The starting design was a 93-residue minibinder modelled against small ribosomal subunit protein bS6 from Phycisphaerae.

Target sequence: MATPKRVYQYEAMFLLSQAVAADLGSAVEHIKEIIARGHGEIVALRKWDERRLAYEIAGQKRGIYILVYFKAPNTDLAHIERDCNLSEKIMRTLIVRADQYTPEEIASFDGRKELEVEIKLRGERAAQPATEGAAPAAAAAAPASEPAPQ

Starting binder sequence: QGFNGKYVRAAKGGGLSVDLLIALVERLYGNGISDEDVEEIIFLAEHLPDKKAYEAFIKDMEDKIKKNKDNPEVVKKLKKILKKAKELYKKAQ

The binder's first helix lay across the target's β-sheet. Binder L20 sat among target M13, L15, Y65, R92, T93 and L94, and binder A23 rested against target W48 and Y65. Further along, binder E26 and R27 formed salt bridges with target R51 and E11, respectively. Binder V18, D19, K52 and A56 met the target loop running from L53 to Y55, while R9, on the binder's first strand, paired with target E81.

Every structure here, and every gain, loss or tie, was computed rather than measured. Each candidate was built on and compared with the baseline, the best design up to that point.

## Candidate 1: L16P

L16P scored far below the baseline. Binder L16, in a loop, had only grazed target L94, whereas the proline lay against target M13, W48 and L67, with the binder docked differently. Proline restricts the backbone and may have distorted the approach to the first helix.

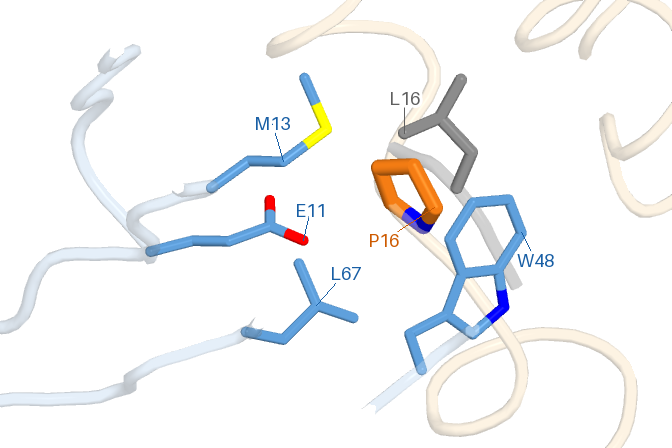
L16P near target E11, M13, W48 and L67, with the designs overlaid, the old side chain gray, the new one orange and target residues blue. Throughout, dashed lines are the polar contacts of just the one model drawn; only those that persist from model to model count as bonds in the text.

## Candidate 2: L20F

With L20F, the binder was predicted to bind far worse. The leucine had nestled against the target's sheet, and the variant could not be placed reliably. Phenylalanine is also hydrophobic, but its larger, rigid ring probably did not fit that space.

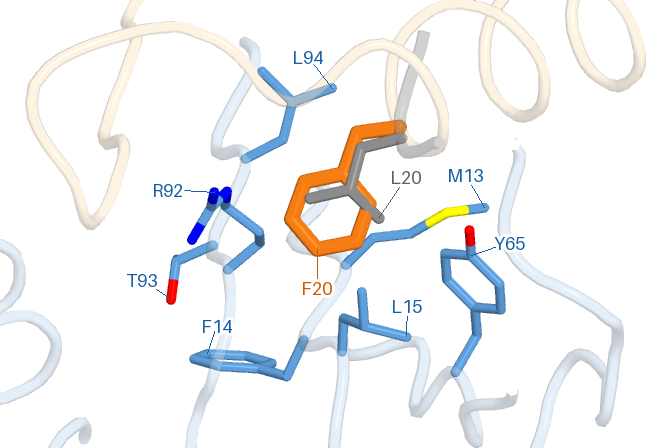
L20F among target M13, L15, Y65, R92 and L94.

## Candidate 3: V8A, L20M and A56W

Together, V8A, L20M and A56W came out far behind in the prediction. Binder V8 had brushed target L94 and I95, L20 had sat on the sheet, and A56 had touched target Y55. No dependable arrangement emerged afterward. Losing L20 was a plausible cause, although the three effects could not be separated.

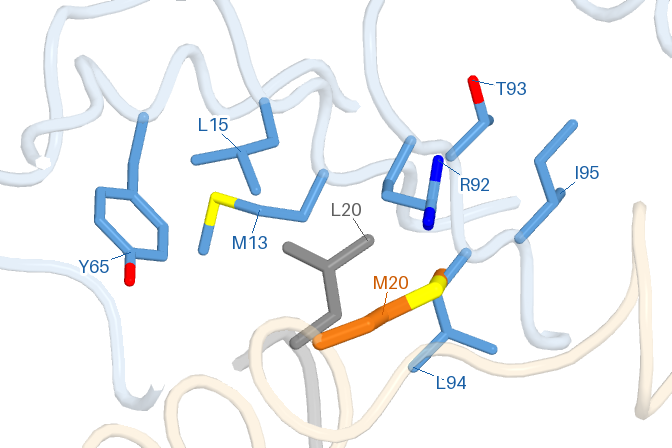
L20M overlaid on the earlier complex, near target M13, L15, Y65 and L94.

## Candidate 4: E40F

E40F scored below the baseline. On the binder's second helix, the glutamate had scarcely reached target V96, while the phenylalanine pressed against it. A new hydrophobic contact would ordinarily seem helpful, so the contacts did not explain the loss.

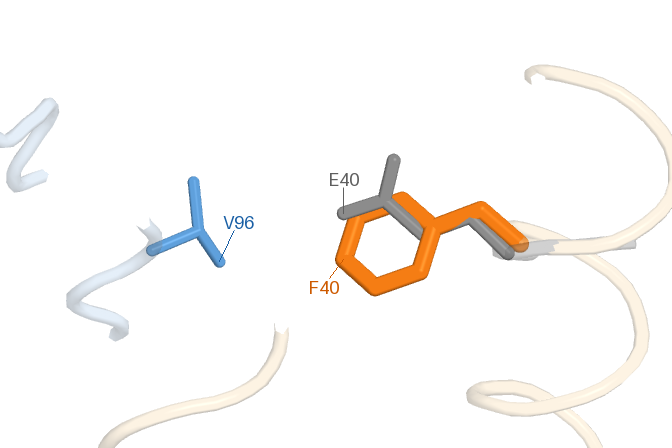
E40F beside target V96.

## Candidate 5: V8W

The prediction put V8W far behind. The binder's valine had made only light contact with target L94 and I95, and tryptophan left the docking uncertain. Its bulk may have kept the binder's strand from lying close to the target.

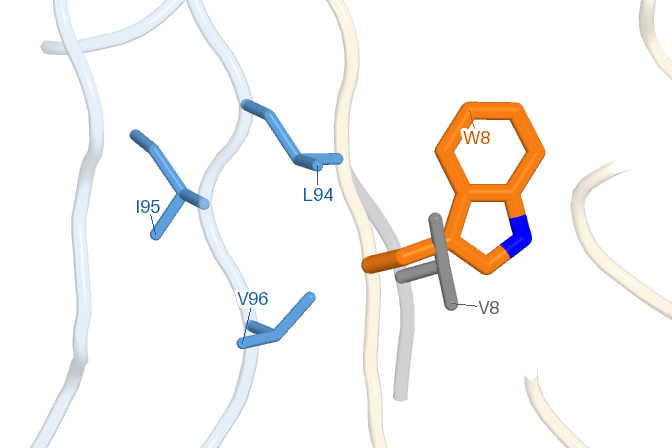
V8W beside target L94, I95 and V96.

## Candidate 6: A10N, R27Y and A56W

A10N, R27Y and A56W together scored far below the baseline. Binder R27 had paired with target E11 and lain against M13, W48 and L67. In the altered docking, the tyrosine merely skimmed target R92, and binder N10 and W56 held no consistent contact. The lost salt bridge may have mattered, but no substitution was isolated.

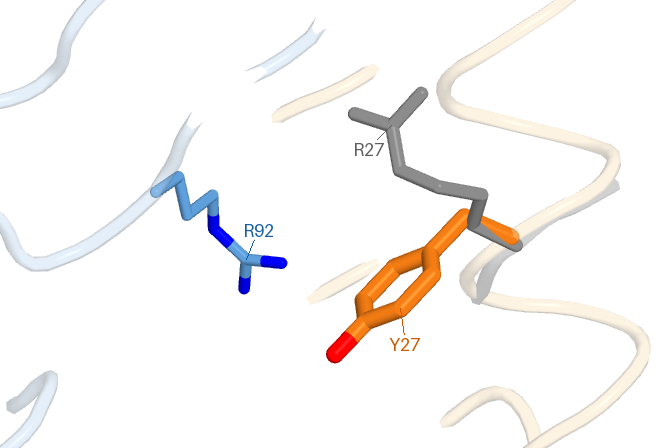
R27Y near target R92, with the designs overlaid.

## Candidate 7: K6Y

K6Y was predicted to bind better and became the baseline. The lysine, in a binder loop, had rested against target R97, whereas the tyrosine had no lasting partner on the target. No new contact explained the gain, though removing a positive charge beside an arginine may have relieved repulsion.

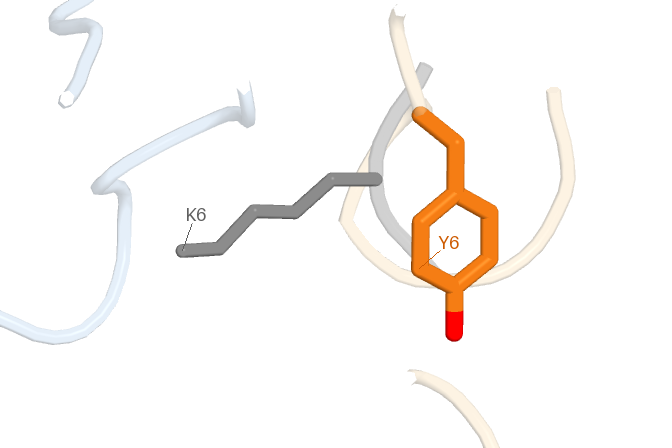
K6Y with the designs overlaid and no target residue near enough to draw.

## Candidate 8: N4H, A23Y and R27W

Combining N4H, A23Y and R27W left the candidate far behind in the prediction, with no trustworthy placement. Binder N4 had been peripheral, but A23 and R27 had both lain against target W48. Two large rings may have crowded that surface, and tryptophan could not replace the salt bridge to target E11.

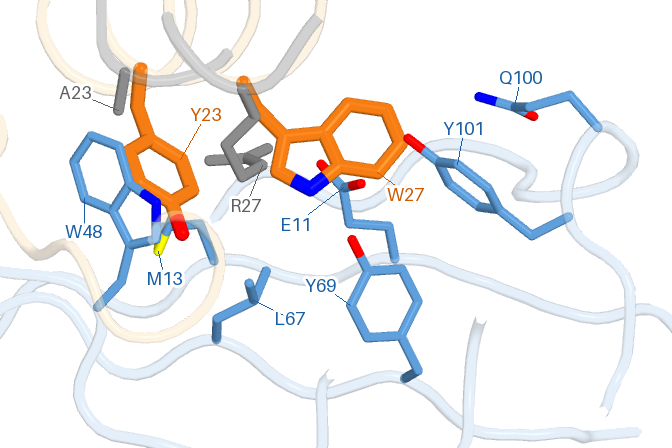
R27W and A23Y overlaid on the earlier complex, near target E11, M13, W48 and L67.

## Candidate 9: Y7L

Y7L scored far below the baseline. Binder Y7, just before the first strand, had touched target L77 and I95 and hydrogen-bonded to the L77 backbone. Leucine, lacking a hydroxyl, kept only the packing against L77. Elsewhere, contacts with target L15, M13 and Y55 were lost, although binder R27 gained a hydrogen bond to target Y101. The effect thus seemed to spread across the interface.

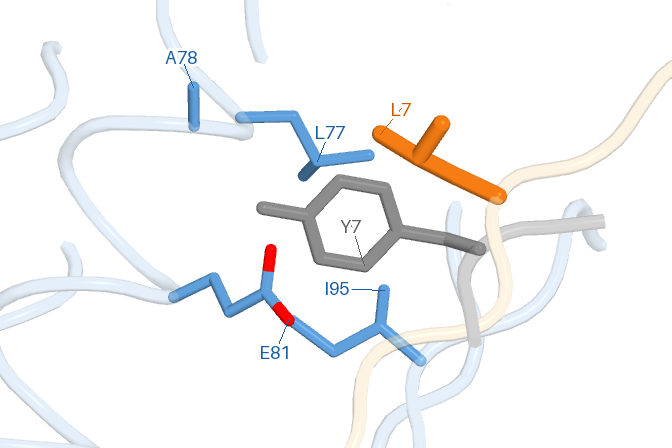
Y7L beside target L77, A78, E81 and I95.

## Candidate 10: A11S

A11S scored about level with the baseline and was not kept. Both small side chains lay against target R92 from the binder's first strand, so the added hydroxyl apparently offered little.

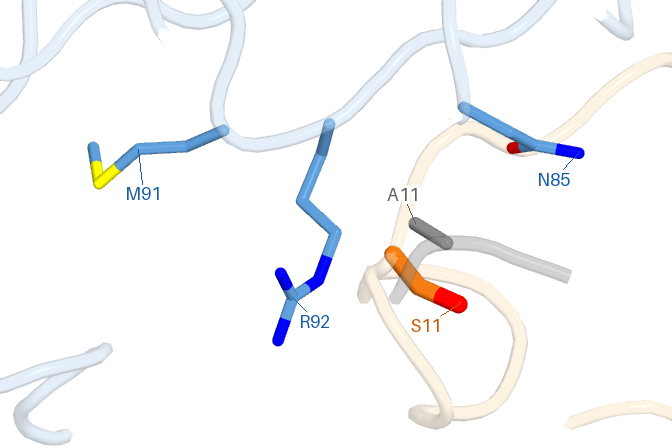
A11S near target N85, M91 and R92.

## Candidate 11: D19M

The D19M candidate was predicted to bind far worse. Binder D19 had touched target L53 and hydrogen-bonded to the backbone of A54. Methionine instead met target V96 in a different binding arrangement, suggesting that the aspartate's hydrogen bond helped position the first helix.

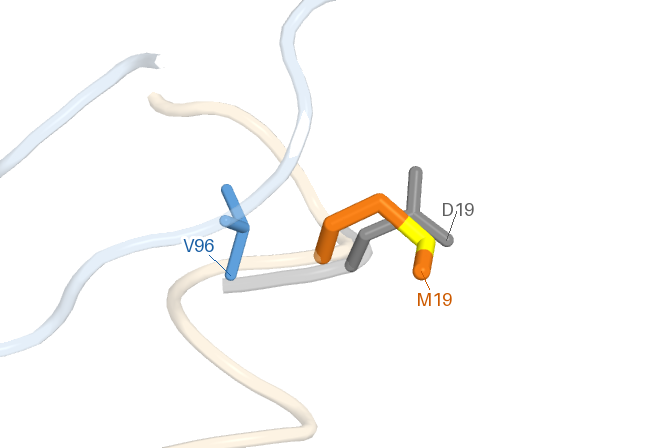
D19M beside target V96, with the designs overlaid.

## Candidate 12: L28R

L28R came out ahead in the prediction and joined K6Y in the baseline. On the binder's first helix, the leucine had hardly engaged target Q100 and Y101. The longer, positively charged arginine formed a salt bridge with target E11, the likely source of the gain. Binder L24 also picked up a contact with target V96.

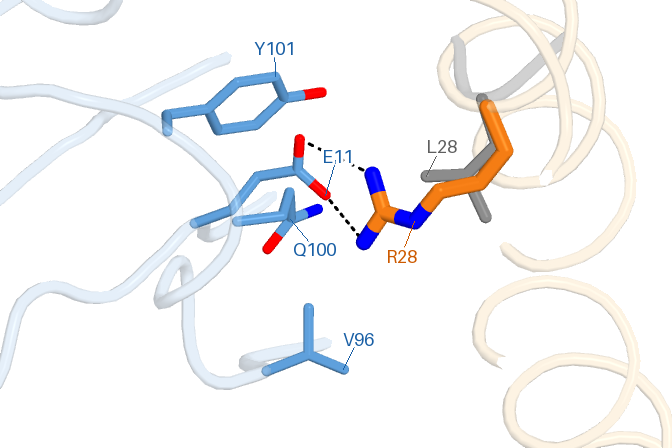
L28R near target E11, V96, Q100 and Y101.

## Candidate 13: R9Q, D19M and A53M

R9Q, D19M and A53M together scored below the baseline. Binder Q9 gave up the arginine's contact with target E81, and M53 settled against target Y55 as binder K52 left it. This time M19 stayed by its original site, touching target L15, L53, A54, Y55 and I57, but again lacked the hydrogen bond. The extra packing apparently did not offset the losses.

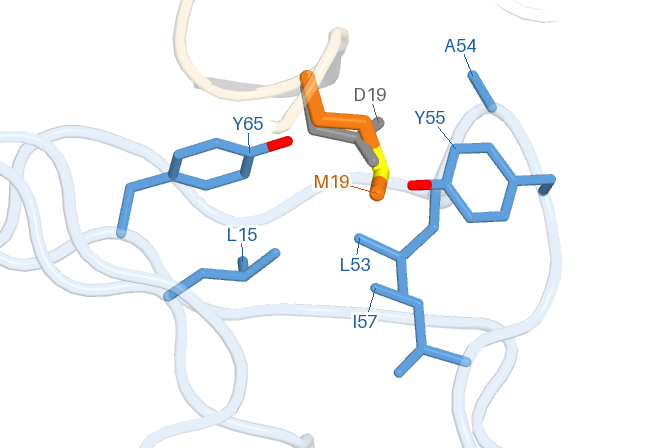
D19M among target L15, L53, A54, Y55 and I57.

## Candidate 14: R9P, A11L and R28I

With R9P, A11L and R28I, the design fell far behind in the prediction. The binder shifted, and these positions lost their respective contacts with target E81, R92 and E11. Any of the three could have contributed: proline disrupts strand pairing, leucine needs more room than alanine, and isoleucine cannot form a salt bridge.

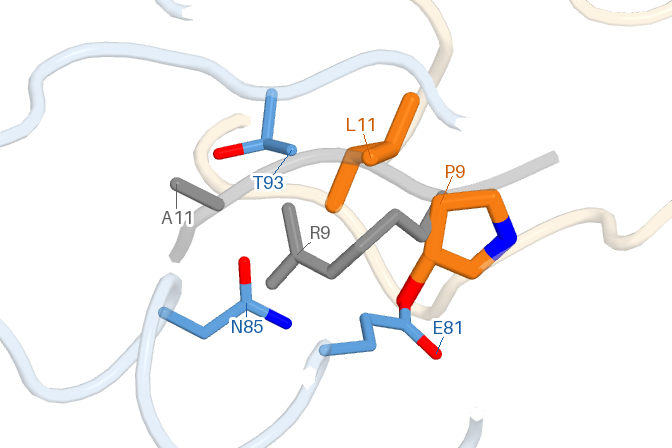
A11L and R9P near target E81, N85 and T93, with the designs overlaid.

## Candidate 15: Y7L, R9F and A11S

The combination of Y7L, R9F and A11S scored roughly even with the baseline and was not carried forward. Binder position 7 lost its hydrogen bonds, which by now reached both target L77 and E81. However, binder F9 met target L94, the S11 backbone hydrogen-bonded to target N85, and D19 reached target Y65. These contacts, or the presence of binder R28, may have cushioned Y7L, which had been costly alone.

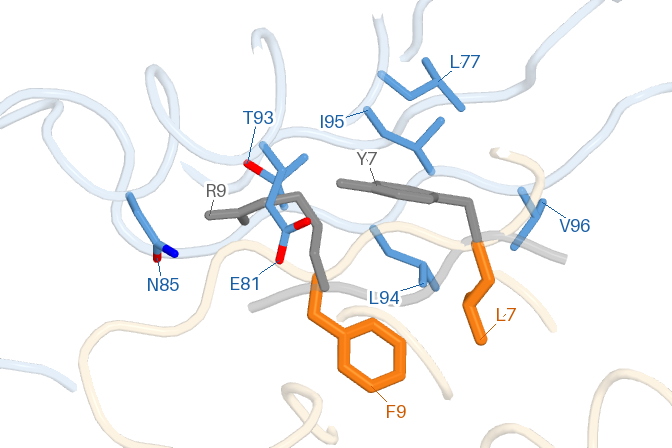
Y7L and R9F near target L77, E81, L94 and I95.

## Candidate 16: Y7E, R9H and L16V

Y7E, R9H and L16V together scored above the baseline, and all three were kept. Binder E7 exchanged the tyrosine's contacts for a hydrogen bond to target Y10 and a salt bridge with R97. Where binder R9 had simply leaned on target E81, histidine hydrogen-bonded to it and touched L77. Binder V16 retained the leucine's contact with target L94.

The backbones of binder H9 and A11 also hydrogen-bonded to those of target I95 and T93, as paired β-strands do, and A11 gained contacts with target C84 and N85. This pairing may have driven the gain, but no single substitution could be credited.

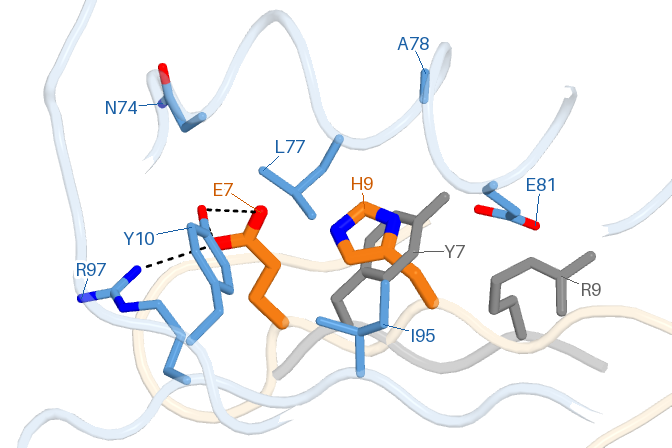
Y7E and R9H among target Y10, L77, E81, I95 and R97.

## Candidate 17: A10H, E26I and L44I

The candidate carrying A10H, E26I and L44I was predicted to bind far worse and had no reliable docking. Binder A10 had lain near target T93 and L94, E26 had paired with target R51, and L44 had touched target V96 from the second helix. Crowding at the strand and loss of the salt bridge were both plausible causes.

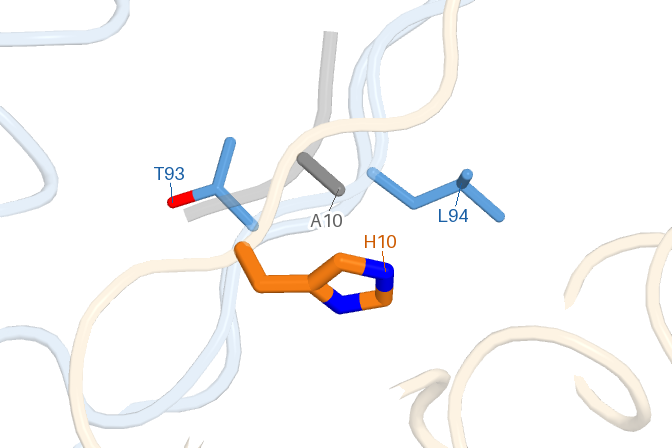
A10H beside target T93 and L94.

## The resulting design

Candidate 16 was the best overall and scored far above the starting design. It carried K6Y, Y7E, R9H, L16V and L28R.

Final binder sequence: QGFNGYEVHAAKGGGVSVDLLIALVERRYGNGISDEDVEEIIFLAEHLPDKKAYEAFIKDMEDKIKKNKDNPEVVKKLKKILKKAKELYKKAQ

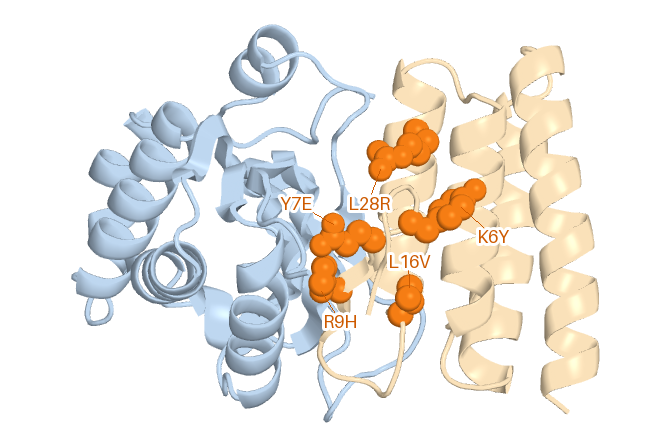
The whole final complex, with the target pale blue, the binder pale orange and side chains that differ from the start as orange spheres.

The predictions favored a binder helix with closely fitting hydrophobic side chains: leucine at position 20 against target M13, Y65 and L94, and a small residue at 23 against target W48. Around these, they favored specific polar partners, with binder D19 reaching the target A54 backbone, E26 facing target R51, and both R27 and R28 facing target E11.

They also favored a binder strand paired with target T93 and I95, with small side chains at binder positions 8, 10 and 11 and a hydrogen-bonding residue at 9. Near target R97, the preferred design had a neutral residue at 6 and an acidic one at 7. Several of these preferences rested on combined substitutions and remained tentative.

The changes to avoid, in these models, were large rings at binder positions 8 and 20, proline in the strand or the following loop, and trading the helix's polar anchors for hydrophobic bulk, even where that added contacts.